# Side-chain swaps in a minibinder against a Natronomonas MTH865 family protein

The surface that the binder covered on this MTH865 family protein from Natronomonas was largely helical, with strand and loop residues alongside, and mixed hydrophobic side chains with polar and charged ones. A 93-residue minibinder lay across it using its second and fourth helices. All structures and binding effects described here were computed, and none was measured.

Target sequence: MTESTSDTEAQLREQFLAAVEDADYPIENEIGVVSALPDGMATRFEAGEFSMSAASIAAHLYTYQEFPYGTPEALVDDLIDGLRAEGLI

Starting binder: NVDEEEEDEDEEDLEDAIEIKLFQLLFRIIELLRRLKRARERGDAEAVRVIIAELREVIREAREILREVKENGGDTELLEEIIRSLEFVLRRQ

Predicted structure:
Amino acid sequence: MTESTSDTEAQLREQFLAAVEDADYPIENEIGVVSALPDGMATRFEAGEFSMSAASIAAHLYTYQEFPYGTPEALVDDLIDGLRAEGLI
Amino acid sequence: NVDEEEEDEDEEDLEDAIEIKLFQLLFRIIELLRRLKRARERGDAEAVRVIIAELREVIREAREILREVKENGGDTELLEEIIRSLEFVLRRQ
Repeated sequence: MTESTSDTEAQLREQFLAAVEDADYPIENEIGVVSALPDGMATRFEAGEFSMSAASIAAHLYTYQEFPYGTPEALVDDLIDGLRAEGLI
Repeated sequence: NVDEEEEDEDEEDLEDAIEIKLFQLLFRIIELLRRLKRARERGDAEAVRVIIAELREVIREAREILREVKENGGDTELLEEIIRSLEFVLRRQ
């Protein structure tokens, strides 16, 4: 059902924002993102049926990211857009 | 072997060496992915092939570090996920 996808996206947005809001902006590359994460590339993001580690997300989305990111919102918007484009949400 | 801090510094030196290798590997991965993205955007198939070969070398190096981490009882989950993630990138090429 399409409604569960909407809830999943909202939950992931909140999890991504919480994970990267304390990063040192602007973030220039993927190491800056990973350094902010509580478990680095092993950090797992889970909402509804979605469950992926940061490592898996990075491999799926590296072509969707355009560094540098000046705000957590800009980074998370690209993450969510990339997940949609890949059909993962 | 219980760690009695002043008797044996070799274990700390080995863990530091593994950490340096991981740090260097992460930088190589990031740079290779950026180069791959740019090569694909400009349609440079020869550059893509070269970068894919370098990613295969990174995967081999990651597996070597993984063995060292296992031998020292360390947490292997990050390296295992990095390796799987890079193999996914290669399959899409």

A script chose the swaps, all in the binder. Each mutant was made from, and compared with, the best design so far, called the baseline.

## 1. E81→Y and F88→N

The E81→Y, F88→N mutant was built from the starting design and was predicted to be the weaker binder. On helix 4, E81 had formed a salt bridge with target R44 and a hydrogen bond to target S53, while F88 had rested against target H60. Tyrosine lacks the charge and asparagine the ring, so either swap could have hurt. The mutant could not be placed confidently on the target.

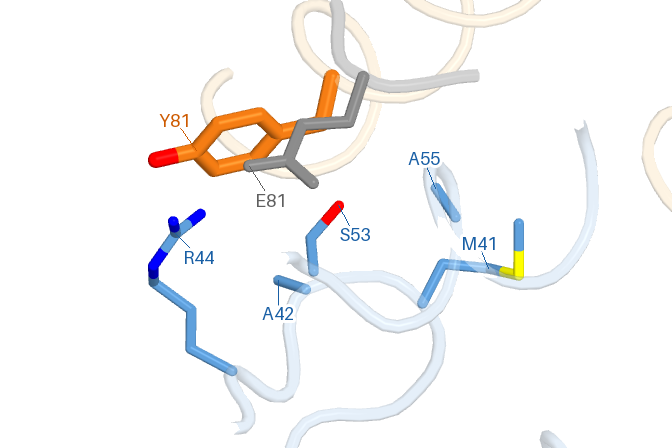
E81→Y near target R44 and S53, with the old side chain gray, the new one orange and target residues blue. Only one of the repeated predictions is pictured each time, with dashes for its possible hydrogen bonds; the discussion ignores those that don't recur across predictions.

## 2. L36→I and E81→R

For L36→I with E81→R, predicted affinity was lower than the baseline's, and no reliable pose emerged. L36, on helix 2, had only grazed target Y62. Reversing the charge that faced target R44 seemed the likelier culprit, though the two swaps were not separated.

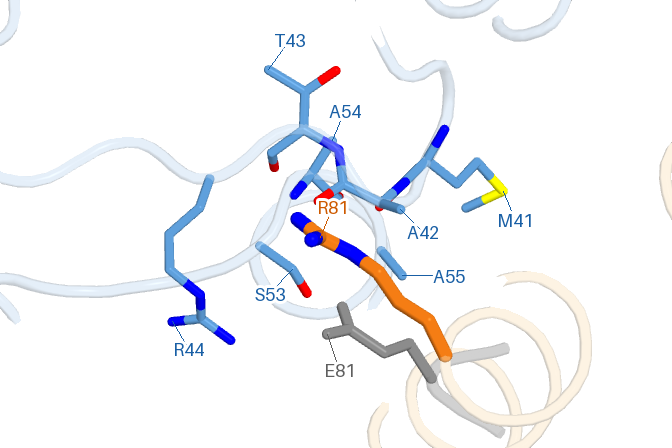
E81→R, laid onto the earlier pose, near target R44 and S53.

## 3. R91→A

Under R91→A, the modelled interaction was strongly favoured, and this mutant became the baseline. Neither side chain at this helix 4 position touched the target consistently, so direct contacts did not explain the gain. Alanine suits helices and may have steadied this one, but that was conjecture.

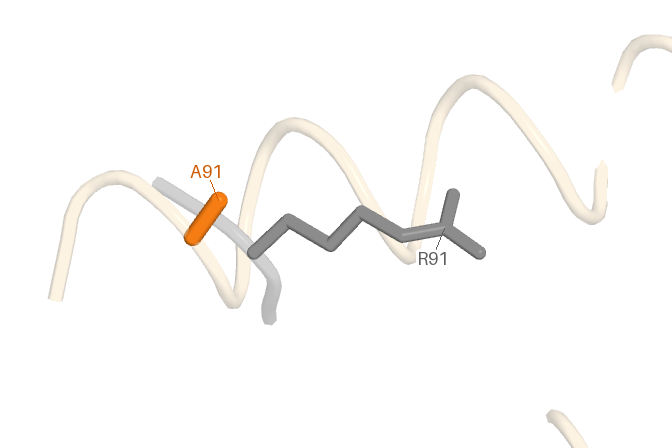
R91→A, with no target residue close enough to draw.

## 4. L78→E and F88→H

Carrying L78→E and F88→H, the binder was expected to bind more weakly than the baseline. L78 had packed against target A42, whereas glutamate, a poor partner for a methyl group, found no lasting contact. H88 stayed against target H60 and also reached A59. The pose shifted, and binder L26 and I30 came away from target M41.

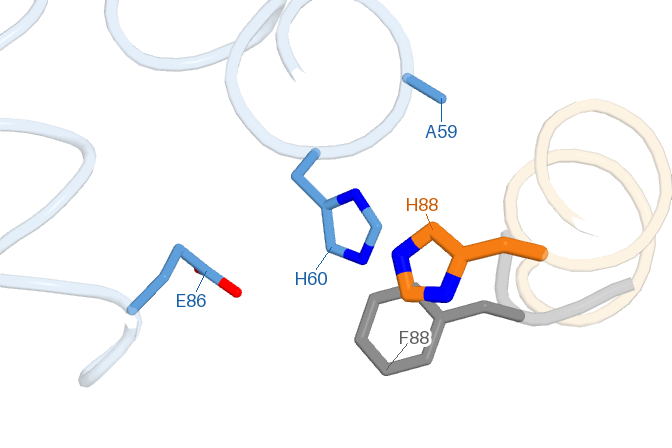
F88→H beside target A59, H60 and E86.

## 5. E77→V and E81→R

Built from the baseline, the E77→V, E81→R mutant was a far weaker binder in the prediction and had no trustworthy pose. Both helix 4 glutamates had paired with target R44, and E81 had also hydrogen-bonded to the side chain and backbone of target S53. Removing both acids while adding a positive charge probably left that arginine facing repulsion.

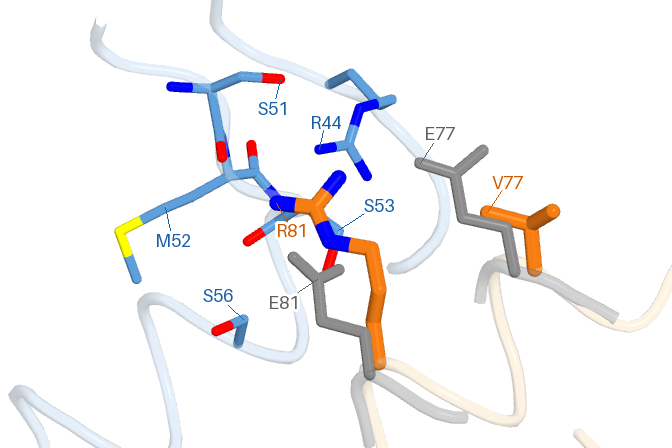
E77→V and E81→R, laid onto the earlier pose, near target R44, S53 and S56.

## 6. L33→V and L78→F

With L33→V and L78→F, computed affinity fell below the baseline's. On helix 2, L33 had spanned target A59 and Y62, but the shorter valine reached only Y62. F78 kept target A42 and added M41, yet the pose moved, separating binder I30 from target M41 and binder E81 from target S56. The added bulk may have displaced useful packing.

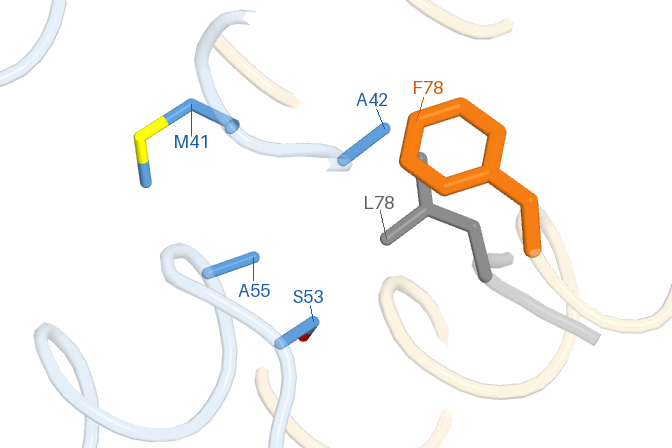
L78→F beside target M41 and A42.

## 7. E81→P

Under E81→P, binding was predicted to be disfavoured. Proline barely brushed target R44 and S53, giving up the glutamate's salt bridge, hydrogen bonds and packing on target S56, and the binder shifted. This lone swap showed that position 81 mattered, although proline's tendency to distort helices may have added to the lost polar contacts.

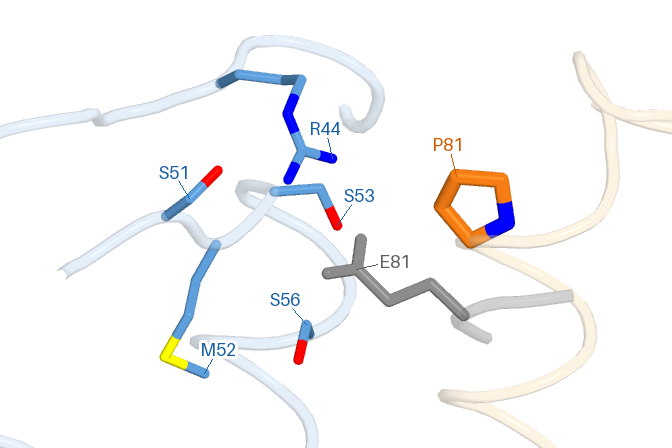
E81→P near target R44, S53 and S56.

## 8. L33→A and L36→E

Carrying L33→A and L36→E, the binder was modelled as weaker than the baseline. Both helix 2 leucines had lain against target Y62. A33 still touched the ring but lost target A59, E36 made no stable contact, and the pose changed. As with valine at 33, the result suggested that this patch preferred full-length hydrophobic side chains.

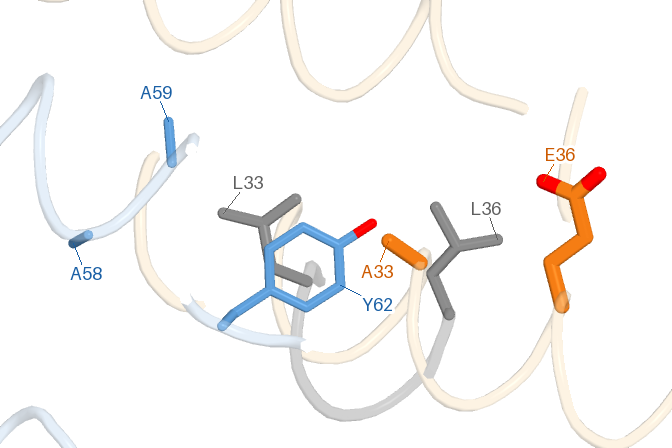
L33→A and L36→E beside target A58, A59 and Y62.

## 9. R34→T and V89→Y

The R34→T, V89→Y mutant was predicted to be a much weaker binder than its parent, and its placement was uncertain. R34 had stretched from helix 2 along target N29 and E30, while V89 on helix 4 had sat against target A59. Threonine may have been too short for the first site, or tyrosine too large for the second.

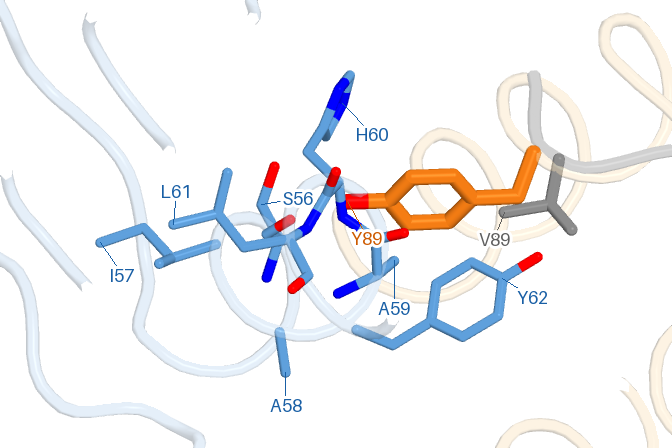
V89→Y, laid onto the earlier pose, near target A59, H60 and Y62.

## 10. L78→A and R92→V

For L78→A with R92→V, expected affinity was far lower than the baseline's. Alanine scarcely reached target A42, and valine could not replace the salt bridge between R92, late in helix 4, and target E86. Losing a hydrophobic contact and a charge pair together plausibly accounted for the drop and the altered pose.

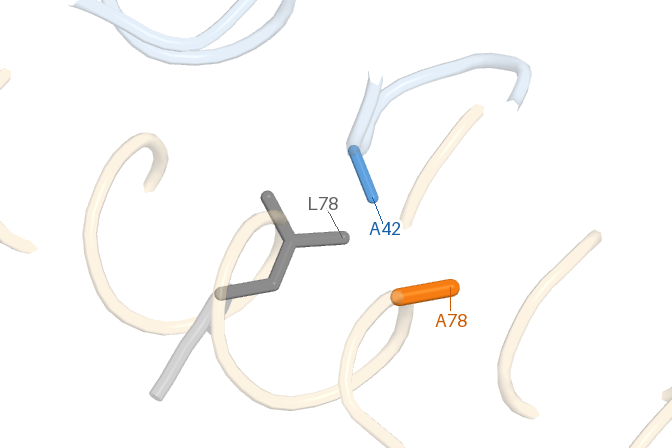
L78→A beside target A42, with the old binder laid onto the new pose.

## 11. F23→T and V58→S

Under F23→T and V58→S, the computed interaction was favoured, and both swaps were carried forward. Position 23 on helix 2 and position 58 on helix 3 made no consistent target contact before or after. Both became smaller and more polar, but the contacts offered no explanation for the gain.

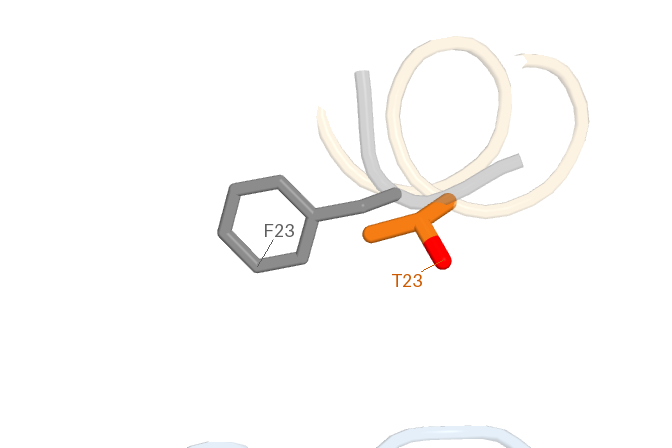
F23→T, with no target residue within drawing range.

## 12. F27→L and K37→R

Carrying F27→L and K37→R, the binder was predicted to be stronger, and it became the baseline. On helix 2, L27 gave up the phenylalanine's packing on target I31 and M41, while binder I30 gained target I31 and V34. K37 had touched target Y62 and hydrogen-bonded to the Q65 backbone; R37 instead formed a salt bridge with target E30 and lay against F67. Arginine's flat, charged tip suits an acid beside an aromatic ring, though either swap could have driven the gain.

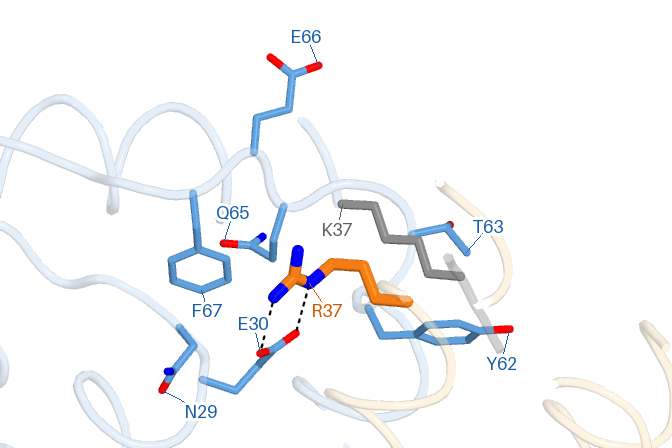
K37→R among target E30, Y62, Q65 and F67.

## 13. I29→L

The I29→L mutant, built from that baseline, was a far weaker binder in the modelling and had no dependable pose. I29 had only skimmed target M41, so contacts hardly explained the loss. Its branched shape may have mattered to the seating of helix 2.

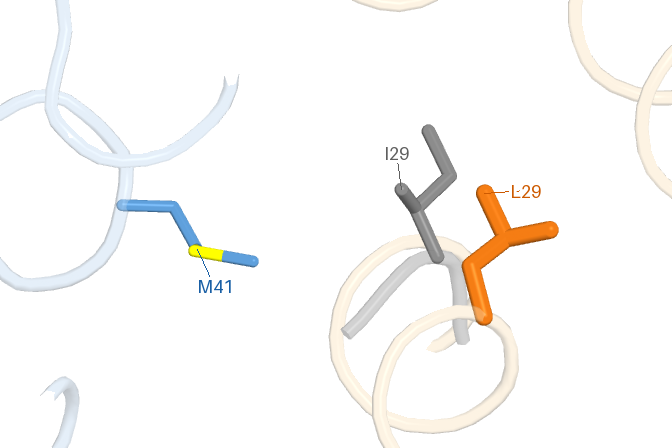
I29→L beside target M41.

## 14. N1→S and D8→P

With N1→S and D8→P, predicted affinity was similar to the baseline's, and neither swap was kept. The N-terminal residue and position 8 in helix 1 had no steady contact with the target in either design, which perhaps explained why even proline was tolerated.

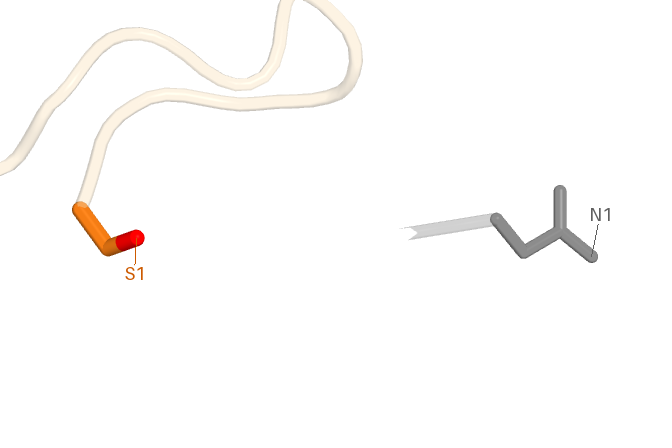
N1→S, with the old binder laid onto the new pose and no target residue near enough to draw.

## 15. E31→R and S85→R

Under E31→R and S85→R, modelled binding was strongly disfavoured, leaving no convincing pose. E31 on helix 2 had barely met target I31, but S85 on helix 4 had hydrogen-bonded to target S56 and H60. An arginine probably could not fit where that small hydroxyl had sat, although position 31 may also have contributed.

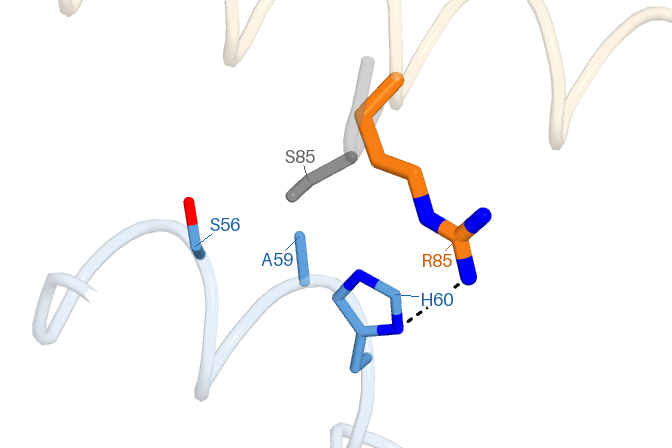
S85→R beside target S56, A59 and H60.

## 16. R37→Y and R92→Y

Carrying R37→Y and R92→Y, the binder was expected to be much weaker than the baseline and could not be positioned with confidence. R37 had paired with target E30 and R92 with target E86. Neutral tyrosines could supply neither salt bridge, a likely reason for the loss.

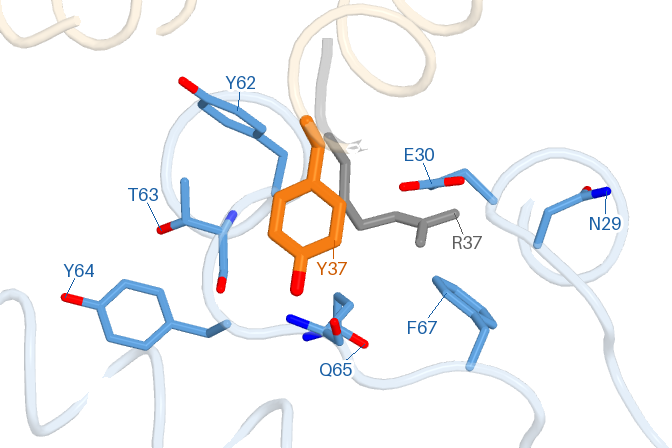
R37→Y, laid onto the earlier pose, near target E30, Y62 and F67.

## 17. E31→Q and E81→R

Made from the same baseline, the E31→Q, E81→R mutant was predicted to be by far the weaker binder, with no reliable placement. E31 had only a marginal contact, whereas E81 had engaged target R44, M52, S53 and S56. Charge reversal at 81 was again the main suspect, though this swap was never tested alone.

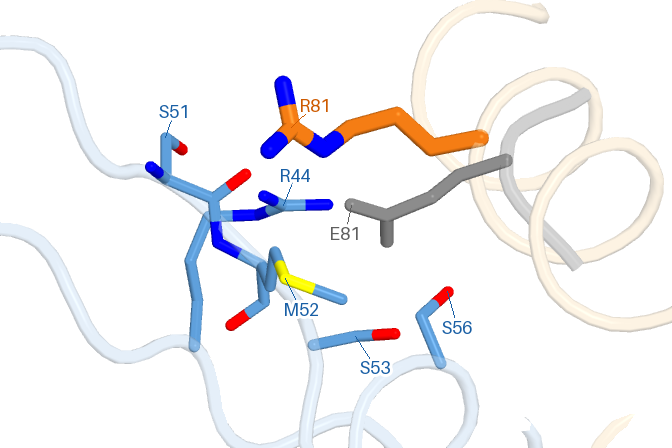
E81→R, laid onto the earlier pose, near target R44, M52, S53 and S56.

## 18. R34→K and E81→K

For R34→K with E81→K, computed affinity was far lower, and the pose was unresolved. Lysine kept the charge of R34, which had lain along target N29 and E30. At 81, it put a positive charge opposite target R44 and could not accept hydrogen bonds from target S53, making this the more probable cause.

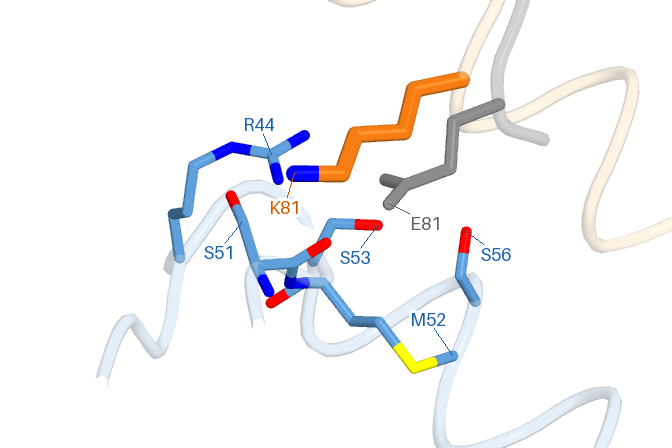
E81→K, laid onto the earlier pose, near target R44 and S53.

## 19. I82→L and Q93→E

Under I82→L and Q93→E, the predicted interaction was favoured, and both swaps were kept. L82 packed on target A55 as isoleucine had, and the terminal E93 retained the hydrogen bond to target Y62. Along helix 4, binder L86 took over target A59 from binder V89. Leucine may have settled the helix better, or the carboxylate may have been a better hydrogen-bond acceptor.

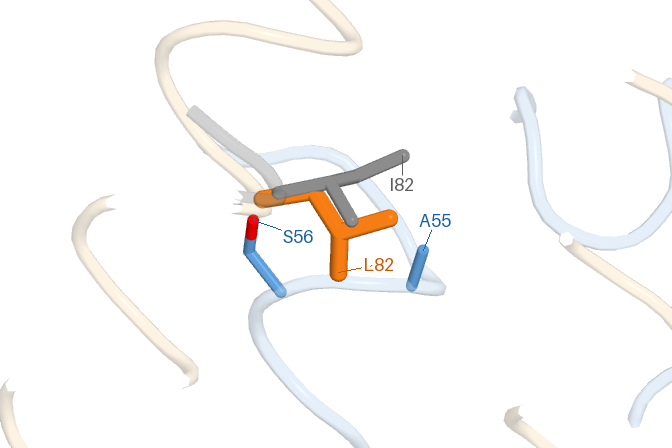
I82→L beside target A55 and S56.

## The final design and what the target wants

That last mutant was the best overall, with a confidently modelled interface and far stronger predicted binding than the start. It carried F23→T, F27→L, K37→R, V58→S, I82→L, R91→A and Q93→E.

Final binder: NVDEEEEDEDEEDLEDAIEIKLTQLLLRIIELLRRLRRARERGDAEAVRVIIAELRESIREAREILREVKENGGDTELLEELIRSLEFVLARE

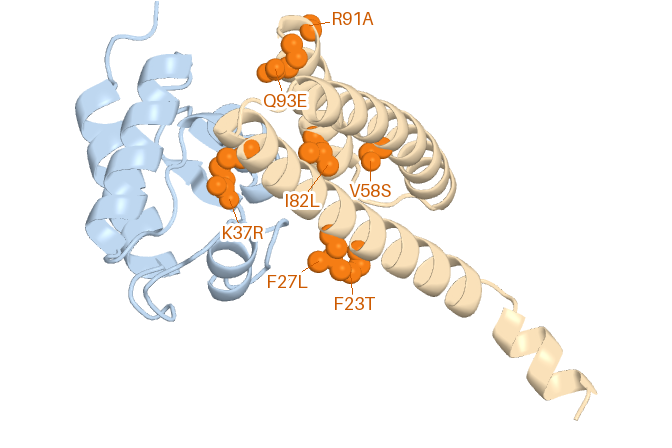
The final complex, with the target pale blue, the binder pale orange and side chains that differ from the start as orange spheres.

The predictions favoured hydrophobic packing flanked by matched charges. On helix 2, binder L26 and I30 covered target M41, with I30 also reaching I31 and V34, while binder L33 and L36 met target Y62. On helix 4, leucines at 78, 82 and 86 covered target A42, A55 and A59, and binder F88 and V89 lay against target H60.

Among polar positions, the best-supported preference was glutamate at binder 81, facing target R44 and S53, with binder E77 alongside. The favoured designs also had a small hydroxyl at 85 for target S56 and H60, and arginines at 37 and 92 for target E30 and E86. Away from direct contact, the models preferred alanine to arginine at 91 and isoleucine to leucine at 29.

The predictions argued against positive charge opposite target R44, shorter side chains at 33, acids at 36 or 78, bulk at 85 or 89, and loss of the salt bridges. Most of these warnings came from paired swaps, so the blame on any one position remained an inference.